Nanobody mutations against a cyanobacterial DUF4189 protein

The target is a DUF4189 domain-containing protein from Cyanobacteriota, and this sequence may represent just one domain of it: MFLSRFLTHWTSHFIFLGIFPLLSSGPVLAQNYFGAISYSPKTGTYGYSYDYSNQQAAINIAQNQCNQRSNGTGDCESLVWFSNACGSLAVASNGSYGSGWGENPDLAEYYAIDTCSDYGGYDCAVLETVCTSGTSF

The site combines strands bearing two tryptophans with a helix that presents both hydrophobic and acidic side chains. All structures and binding effects described here are computed predictions, with no laboratory measurement behind them.

The starting nanobody is: QVQLVESGGGLVQAGGSLRLSCAASGIIFRRYMMGWYRQAPGKERELVAGIAIIDGSTYYADSVKGRFTISRDNAKNTVYLQMNSLKPEDTAVYYCAAIDRSSSIEDYWGQGTQVTVSS

Modelled complex:
Amino acid sequence: MFLSRFLTHWTSHFIFLGIFPLLSSGPVLAQNYFGAISYSPKTGTYGYSYDYSNQQAAINIAQNQCNQRSNGTGDCESLVWFSNACGSLAVASNGSYGSGWGENPDLAEYYAIDTCSDYGGYDCAVLETVCTSGTSF
Amino acid sequence: QVQLVESGGGLVQAGGSLRLSCAASGIIFRRYMMGWYRQAPGKERELVAGIAIIDGSTYYADSVKGRFTISRDNAKNTVYLQMNSLKPEDTAVYYCAAIDRSSSIEDYWGQGTQVTVSS
């Protein structure tokens, strides 16, 4: 069952005002864990995040990390976010790159390499793969 | 330019069947999860069924398991929702959605098709 980003992506826009009953003081209920990847094509540096409590926080942290590592080139792109899943970044020596996400590392890497190859990379290789908690692989 | 075009909605009596189609253009089909969502008046939009285009794996909401079947035709860039044994509570606008596996930025929605099940 793929309950990952597919379900989380469509339901994450609803804000539940924090009315979880105090009676749920048992084990921590399952929650969505968010991650993201950002990339600077000019510098080849990147940022990533995982296990944040919401999508925007994960995206912002990855973007900020990329901006810091690229030392102000201004070209960091937010490529992918994922929840209870994995994200991946692939690059090629000719500067082609791609990202992807999937329920396990192999799927995320497949889509990243496939996208990198479509942009003209023939030696695409995974540069980074990040998974959040809450995955079932 | 990406487009998702739904068809096949309409009025049907309870116990009947409909087949919805969603034709996608402007995408690399294998990179998507495709799904059907529905929204009845006064209710939240809910995921009904989904399919990962790369390997054909499927998901169904509990309320439709055994009655609805999602399928794909890769040659036509189209997904189908076969809806059998329809009930009045299946009445809703049905939306096709495409979720990009290679980017977070390019999710797409169709305009919706009405399904009405009369008793």
């Amino acid at each position: 069952m793929f309950l990952s980003r597919f379900l989380t992506h469509w339901t994450s826009h609803f804000i539940f005002l924090g009315i979880f009953p105090l009676l749920s003081s048992g084990p921590v209920l399952a929650q969505n864990y968010f991650g993201a990847i950002s990339y600077s094509p000019k510098t080849g540096t990147y940022g990533y995040s995982y296990d944040y409590s919401n999508q925007q926080a994960a995206i912002n942290i990855a973007q900020n990390q990329c901006n810091q590592r690229s030392n102000g080139t201004g070209d960091c792109e937010s490529l992918v976010w994922f929840s209870n899943a994995c994200g991946s970044l692939a690059v090629a020596s000719n500067g082609s790159y791609g990202s992807g996400w999937g329920e396990n590392p192999d799927l995320a890497e497949y889509y990243a390499i496939d996208t990198c190859s479509d942009y003209g990379g023939y030696d695409c290789a995974v540069l980074e793969t990040v998974c959040t908690s809450g995955t079932s692989f | 330019q990406v487009q998702l075009v739904e068809s096949g909605g309409g009025l049907v009596q309870a116990g009947g069947s409909l087949r919805l189609s969603c034709a996608a253009s402007g995408i690399i089909f294998r990179r998507y999860m495709m799904g059907w969502y529905r929204q009845a008046p006064g209710k939240e939009r809910e995921l009904v069924a989904g399919i990962a285009i790369i390997d054909g794996s499927t998901y169904y909401a509990d309320s439709v398991k055994g009655r609805f079947t999602i399928s794909r035709d890769n040659a036509k860039n189209t997904v189908y929702l076969q809806m059998n044994s329809l009930k009045p509570e299946d009445t809703a606008v049905y939306y096709c959605a495409a979720i990009d596996r290679s980017s977070s930025i390019e999710d797409y929605w169709g305009q919706g098709t009405q399904v009405t099940v009369s008793s």

Numbering runs sequentially along each chain, without an antibody scheme. At the outset, the binder's CDR1 arginines R30 and R31 pair with target D114 and D118, while I54 in CDR2 rests on target Y110. CDR3 hydrogen-bonds to the target strands at L79, W81, S99 and W101. Each design mutates the best nanobody so far, which I call the parent.

With M34->E in CDR1 and G50->W in CDR2, the modelled interface deteriorates sharply. M34 only grazes target F6 in the parent, and G50 has no stable partner, yet the mutant cannot be placed reliably. Lost contacts hardly explain this; the new charge or bulk may disturb the nanobody's own packing.

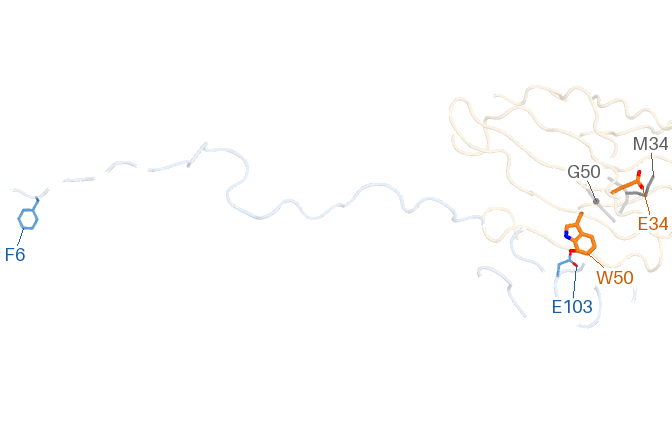
G50->W and M34->E are shown with target F6 and E103, with old side chains gray, new ones orange and target residues blue. In every panel, a dashed line is a polar contact in that particular model; the discussion ignores those that don't recur across predictions.

Pairing S57->L in CDR2 with S102->R in CDR3 makes the modelled interface deteriorate. The parent's S57 brushes target F2, and its S102 backbone hydrogen-bonds to target S99. The mutant's pose is uncertain, so crowding of the strand by the long arginine is only a guess.

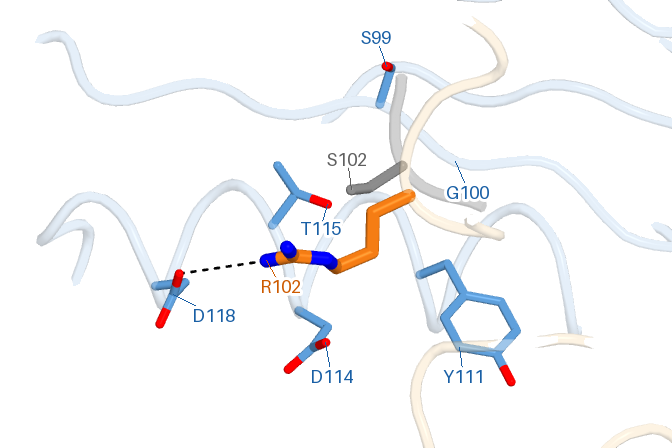
S102->R is shown with target S99, G100, Y111, D114, T115 and D118.

A52->L in CDR2 improves the modelled interface, and this design becomes the parent. Where alanine only skims target F2, leucine packs against target L107, probably because it is long enough to reach the helix's hydrophobic patch. The pose shifts and binder I54 gains target Y111, although binder Y59 leaves target F2 and binder R31 loses its hydrogen bond to the target D114 backbone.

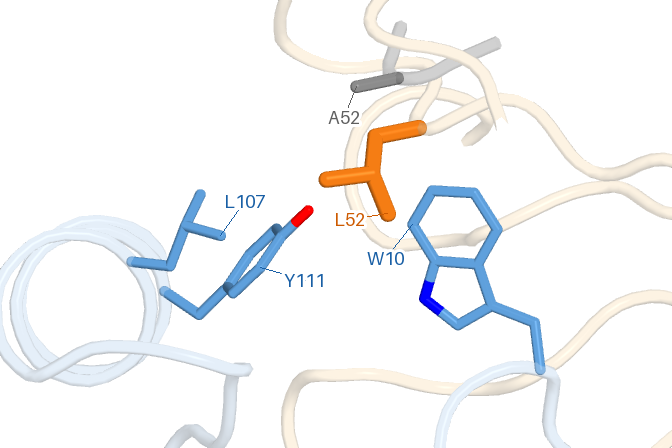
A52->L is shown with target W10, L107 and Y111.

After D100->F and D107->I in CDR3, the modelled interface deteriorates badly. The parent's D100 bonds through its backbone to target W101, and its D107 lightly touches target R5. No dependable pose emerges for the mutant. Two hydrophobic replacements may alter the loop's shape, but their effects cannot be separated.

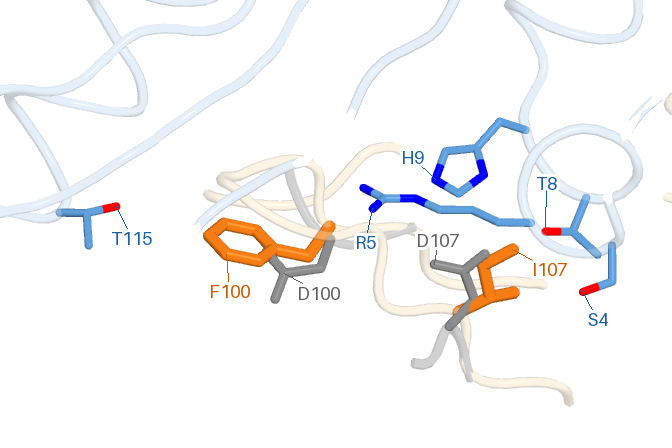
D107->I and D100->F are laid onto the parent's pose, with target S4, R5, T8, H9 and T115.

After D100->N and I105->Y in CDR3, the modelled interface improves greatly, and both are carried forward. N100 keeps the backbone bond to target W101. Whereas I105 has no consistent partner, Y105 hydrogen-bonds to target S78 and lies against S78, L79 and W81. Binder S102 also gains a bond to target T115. A ring with a hydroxyl plausibly suits this partly polar, partly aromatic surface, though removing the charge at position 100 may contribute.

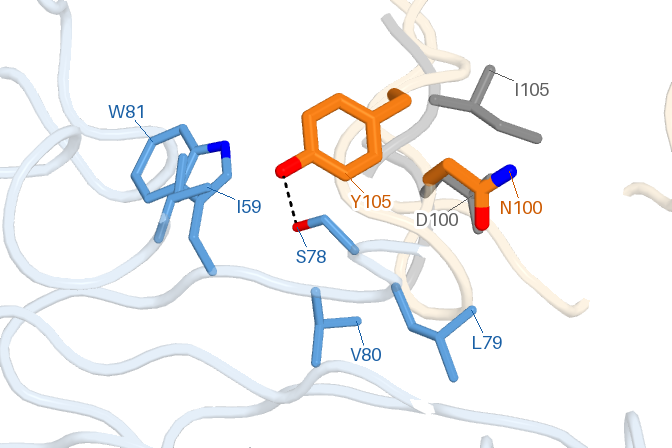
I105->Y and D100->N are shown with target I59, S78, L79, V80 and W81.

Combining N100->S, R101->Y and D107->L in CDR3 causes a large deterioration of the modelled interface. Backbone bonds to target W101 survive and Y101 still packs there, but the salt bridge from R101 to target E103 is gone. In the shifted pose, the new leucine finds target H13 and L17, while binder R30 loses target D118. The added packing apparently fails to replace the charge pairs.

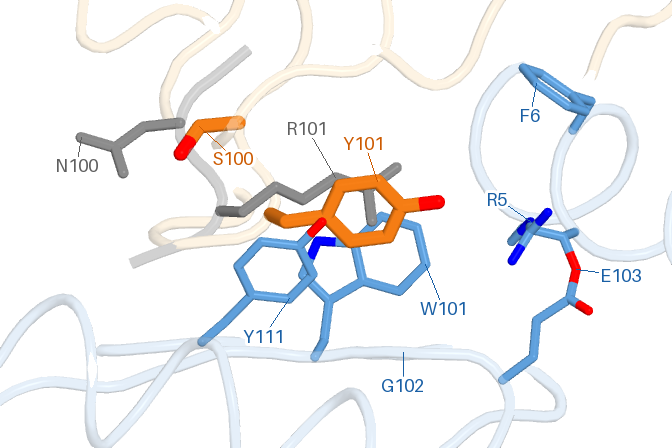
R101->Y and N100->S are shown with target R5, F6, W101, G102, E103 and Y111.

M33->W in CDR1 leaves the modelled interface essentially unchanged, so the parent stays. Methionine has no lasting contact in this parent, whereas tryptophan packs against target F6. Binder I99 also reaches F6, and binder R31 engages target D114 more closely. Evidently, extra contacts alone need not make a better design.

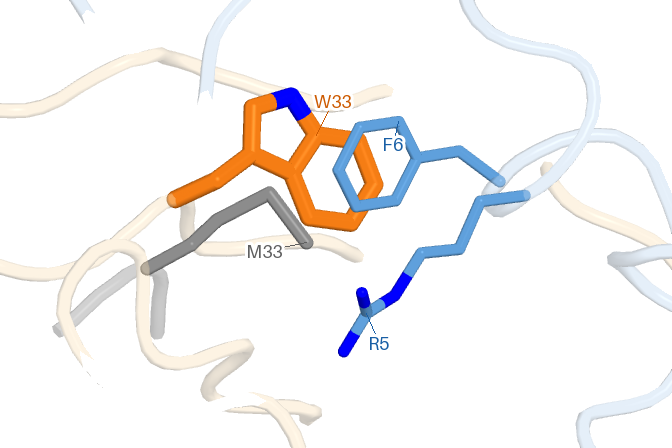
M33->W is shown with target R5 and F6.

With S104->G in CDR3, the modelled interface deteriorates. Serine hydrogen-bonds to target R5 and the backbones of L79 and W81, and packs against V80 and W81. Glycine, in a shifted pose, makes only a backbone bond to W81. Losing the hydroxyl and adding flexibility probably loosens the loop's fit along the strand.

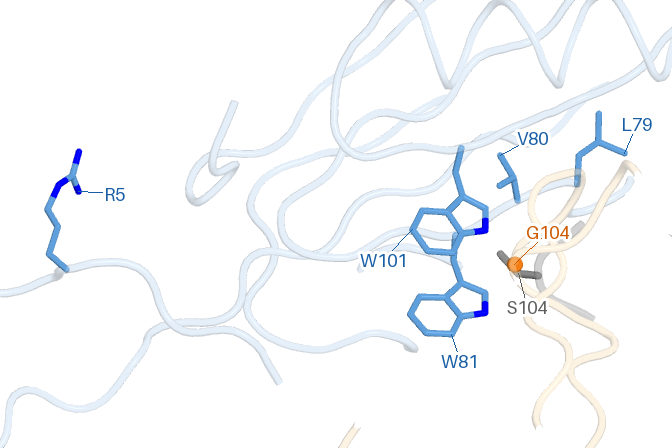
S104->G is shown with target R5, L79, V80, W81 and W101.

R30->E reverses a CDR1 charge, and the modelled interface deteriorates steeply. Salt bridges to target D114 and D118 give way to a glancing contact with Y111. As a lone mutation, this is good evidence that charge matters here, with glutamate presumably repelled by the acidic helix.

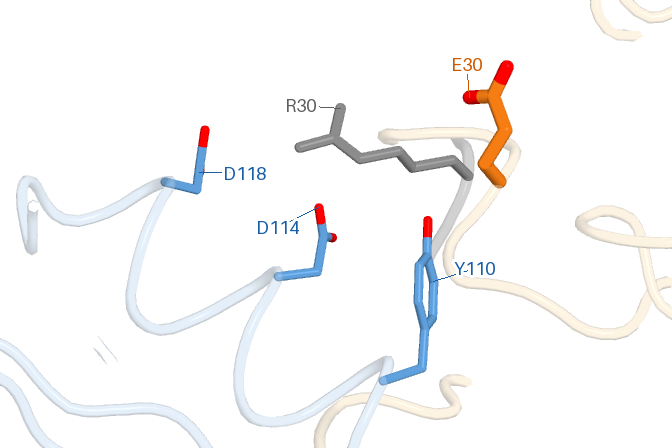
R30->E is shown with target Y110, D114 and D118.

Introducing S103->R and S104->P into CDR3 makes the modelled interface much worse. The parent's S103 touches the target only lightly, but its S104 pairs backbone to backbone with target L79. The mutant has no trustworthy pose. Proline lacks an amide hydrogen and restricts the backbone, which could spoil that pairing, though the bulky arginine may share the blame.

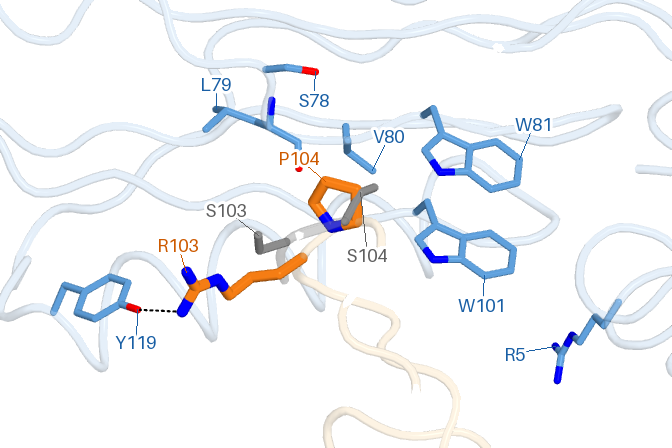
S104->P and S103->R are shown with target R5, S78 through W81, W101 and Y119.

When R31->E in CDR1 accompanies S103->Q in CDR3, the modelled interface deteriorates severely. The parent's R31 bridges target D114 and D118 and hydrogen-bonds to T115, while its S103 is peripheral. The mutant cannot be positioned with confidence. An acid facing two acids is the likelier cause, although this design does not isolate it.

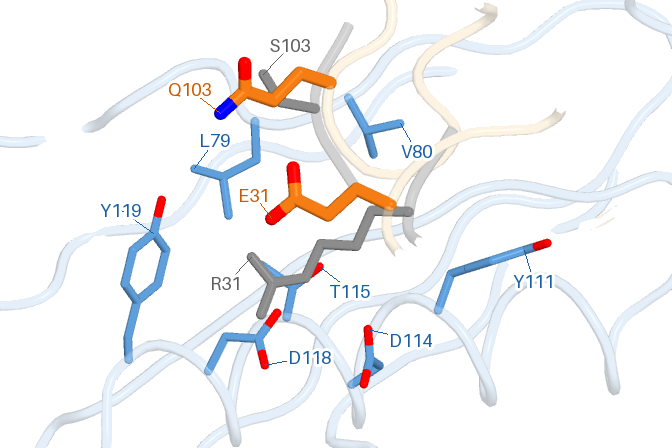
R31->E and S103->Q are shown with target L79, V80, Y111, D114, T115, D118 and Y119.

The CDR1 pair R31->M and M33->Y worsens the modelled interface. M31 still lies against target D114 and D118 but forms neither the salt bridges nor the bond to T115. Y33 adds packing against target F2 and F6, which seemingly cannot make up for the missing charge.

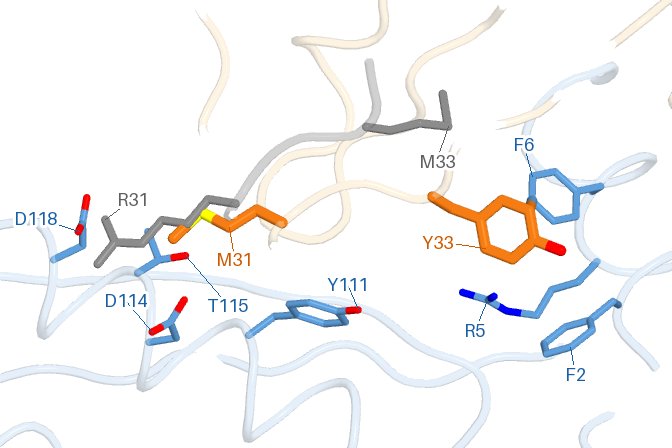
R31->M and M33->Y are shown with target F2, R5, F6, Y111, D114, T115 and D118.

With I99->V and Y105->R in CDR3, the modelled interface deteriorates markedly. The pose moves, and valine keeps isoleucine's contact with target W101 while adding W10. Arginine, however, finds no stable partner, giving up the tyrosine's hold on target S78, L79 and W81. That points to the lost ring as the more probable cause.

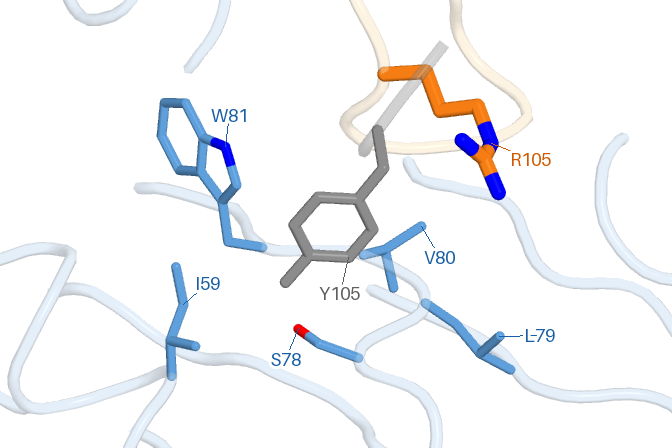
Y105->R is shown with target I59, S78, L79, V80 and W81.

R31->K, Y59->L and S104->D change all three CDRs, and the modelled interface deteriorates heavily. Lysine preserves the salt bridges but loses target T115, and binder position 59 is unengaged before and after. D104 leaves the strand for target Y119, and in the new pose binder S102 loses its bond to target S99 and binder Y105 loses target S78. I suspect that the aspartate dislodges CDR3.

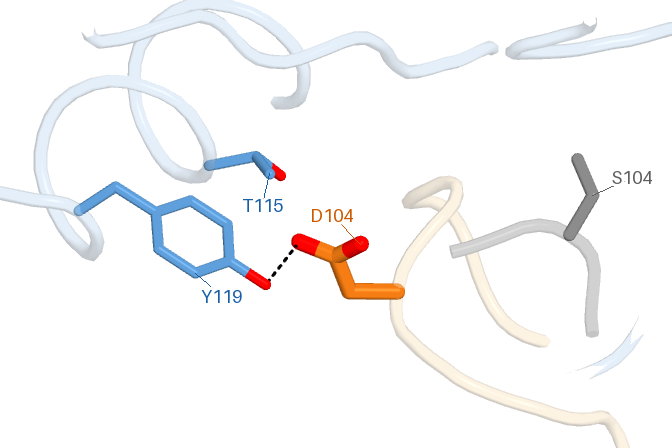
S104->D is shown with target T115 and Y119, with the parent laid onto the new pose.

Combining N100->D with R101->Y in CDR3 leaves the modelled interface far worse. Both positions keep their backbone bonds to target W101, and tyrosine packs more widely, reaching target R5, G102 and L107. However, the bridge to target E103 disappears, the pose shifts, and binder S104 unpairs from target L79. Both designs with this tyrosine suggest that the arginine matters, though neither changes it alone.

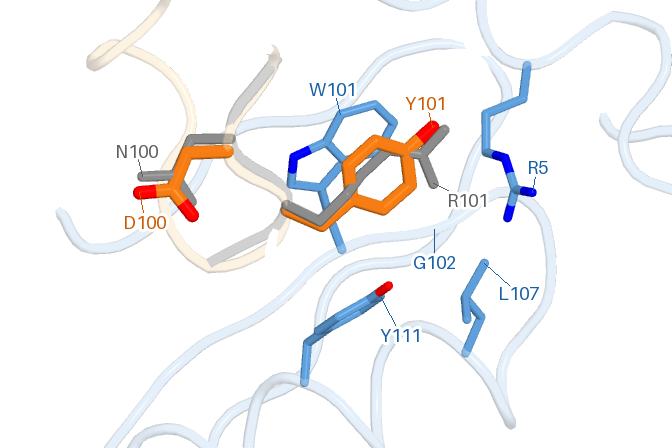
R101->Y and N100->D are shown with target R5, W101, G102, L107 and Y111, with the parent laid onto the new pose.

With I54->F in CDR2 and S103->N and D107->N in CDR3, the modelled interface improves, giving a new parent. Isoleucine packs only against target Y110, whereas phenylalanine spans L107, Y110 and Y111. Neither asparagine makes much contact. As the pose adjusts, binder S104 trades target L79 and V80 for further hydrogen bonding to W81, and binder Y105 trades target L79 for I59. Fuller coverage of the hydrophobic patch is an attractive explanation, but the asparagines may help indirectly.

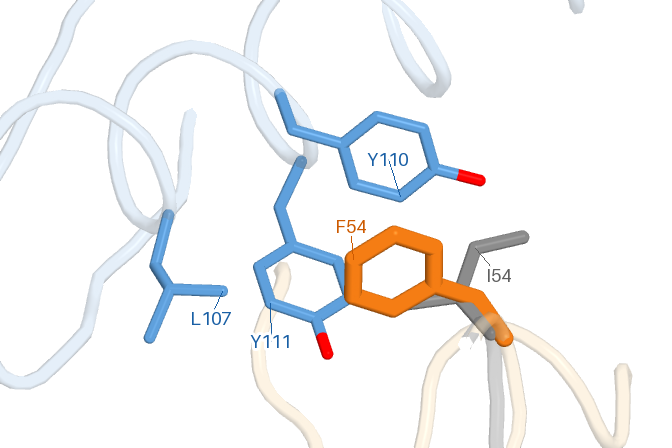
I54->F is shown with target L107, Y110 and Y111, with the previous parent laid onto the new pose.

R31->Y in CDR1, together with S102->L and Y105->F in CDR3, makes the modelled interface deteriorate sharply. In a shifted pose, Y31 offers a hydrogen bond to target D118 in place of the salt bridges. L102 packs against target Y111 and T115 but loses the bond to T115, and F105 stays on the strand without bonding to target S78. Each mutation sacrifices a polar interaction, so any of them could be responsible.

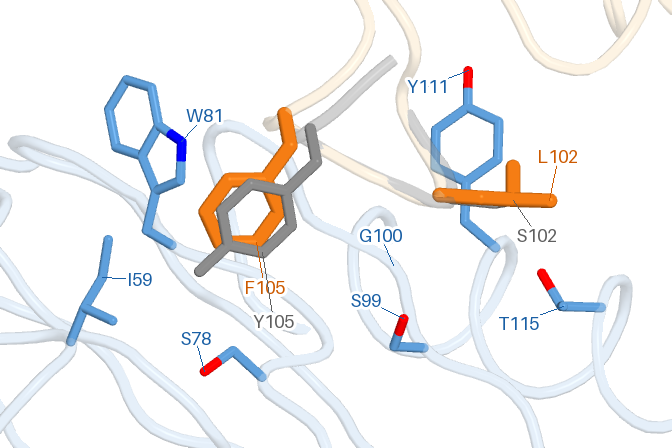
Y105->F and S102->L are shown with target I59, S78, W81, S99, G100, Y111 and T115.

The best design overall carries A52->L, I54->F, D100->N, S103->N, I105->Y and D107->N. Its interface is confidently predicted and far better than the one modelled for the starting nanobody.

Its sequence is: QVQLVESGGGLVQAGGSLRLSCAASGIIFRRYMMGWYRQAPGKERELVAGILIFDGSTYYADSVKGRFTISRDNAKNTVYLQMNSLKPEDTAVYYCAAINRSNSYENYWGQGTQVTVSS

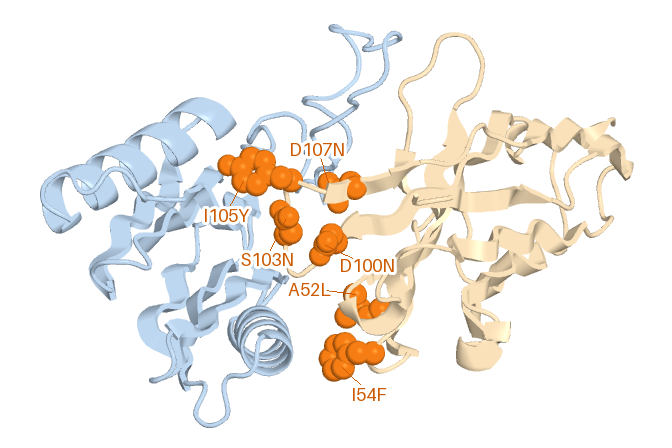
The whole final complex shows the target in pale blue, the binder in pale orange and side chains that differ from the start as orange spheres.

Against this target, the predictions favor a binder that meets both chemistries of the helix. Arginines at binder positions 30 and 31 pair with target D114 and D118, while leucine at binder 52 and phenylalanine at 54 cover target L107, Y110 and Y111. Along the strands, they favor a CDR3 whose backbone bonds to target W101, with a neutral asparagine at binder 100 and an arginine at 101 reaching target E103. Small serines at binder 102 and 104 supply hydrogen bonds, and tyrosine at 105 lies on target I59, S78 and W81. Single mutations support the choices at binder 30, 52 and 104; the rest are inferred from combined changes.

The predictions argue against acids facing the acidic helix, against glycine, proline or aspartate at binder 104, and against trading salt bridges or hydrogen bonds for bulk. Extra packing on the target's N-terminal segment brings no evident modelled benefit.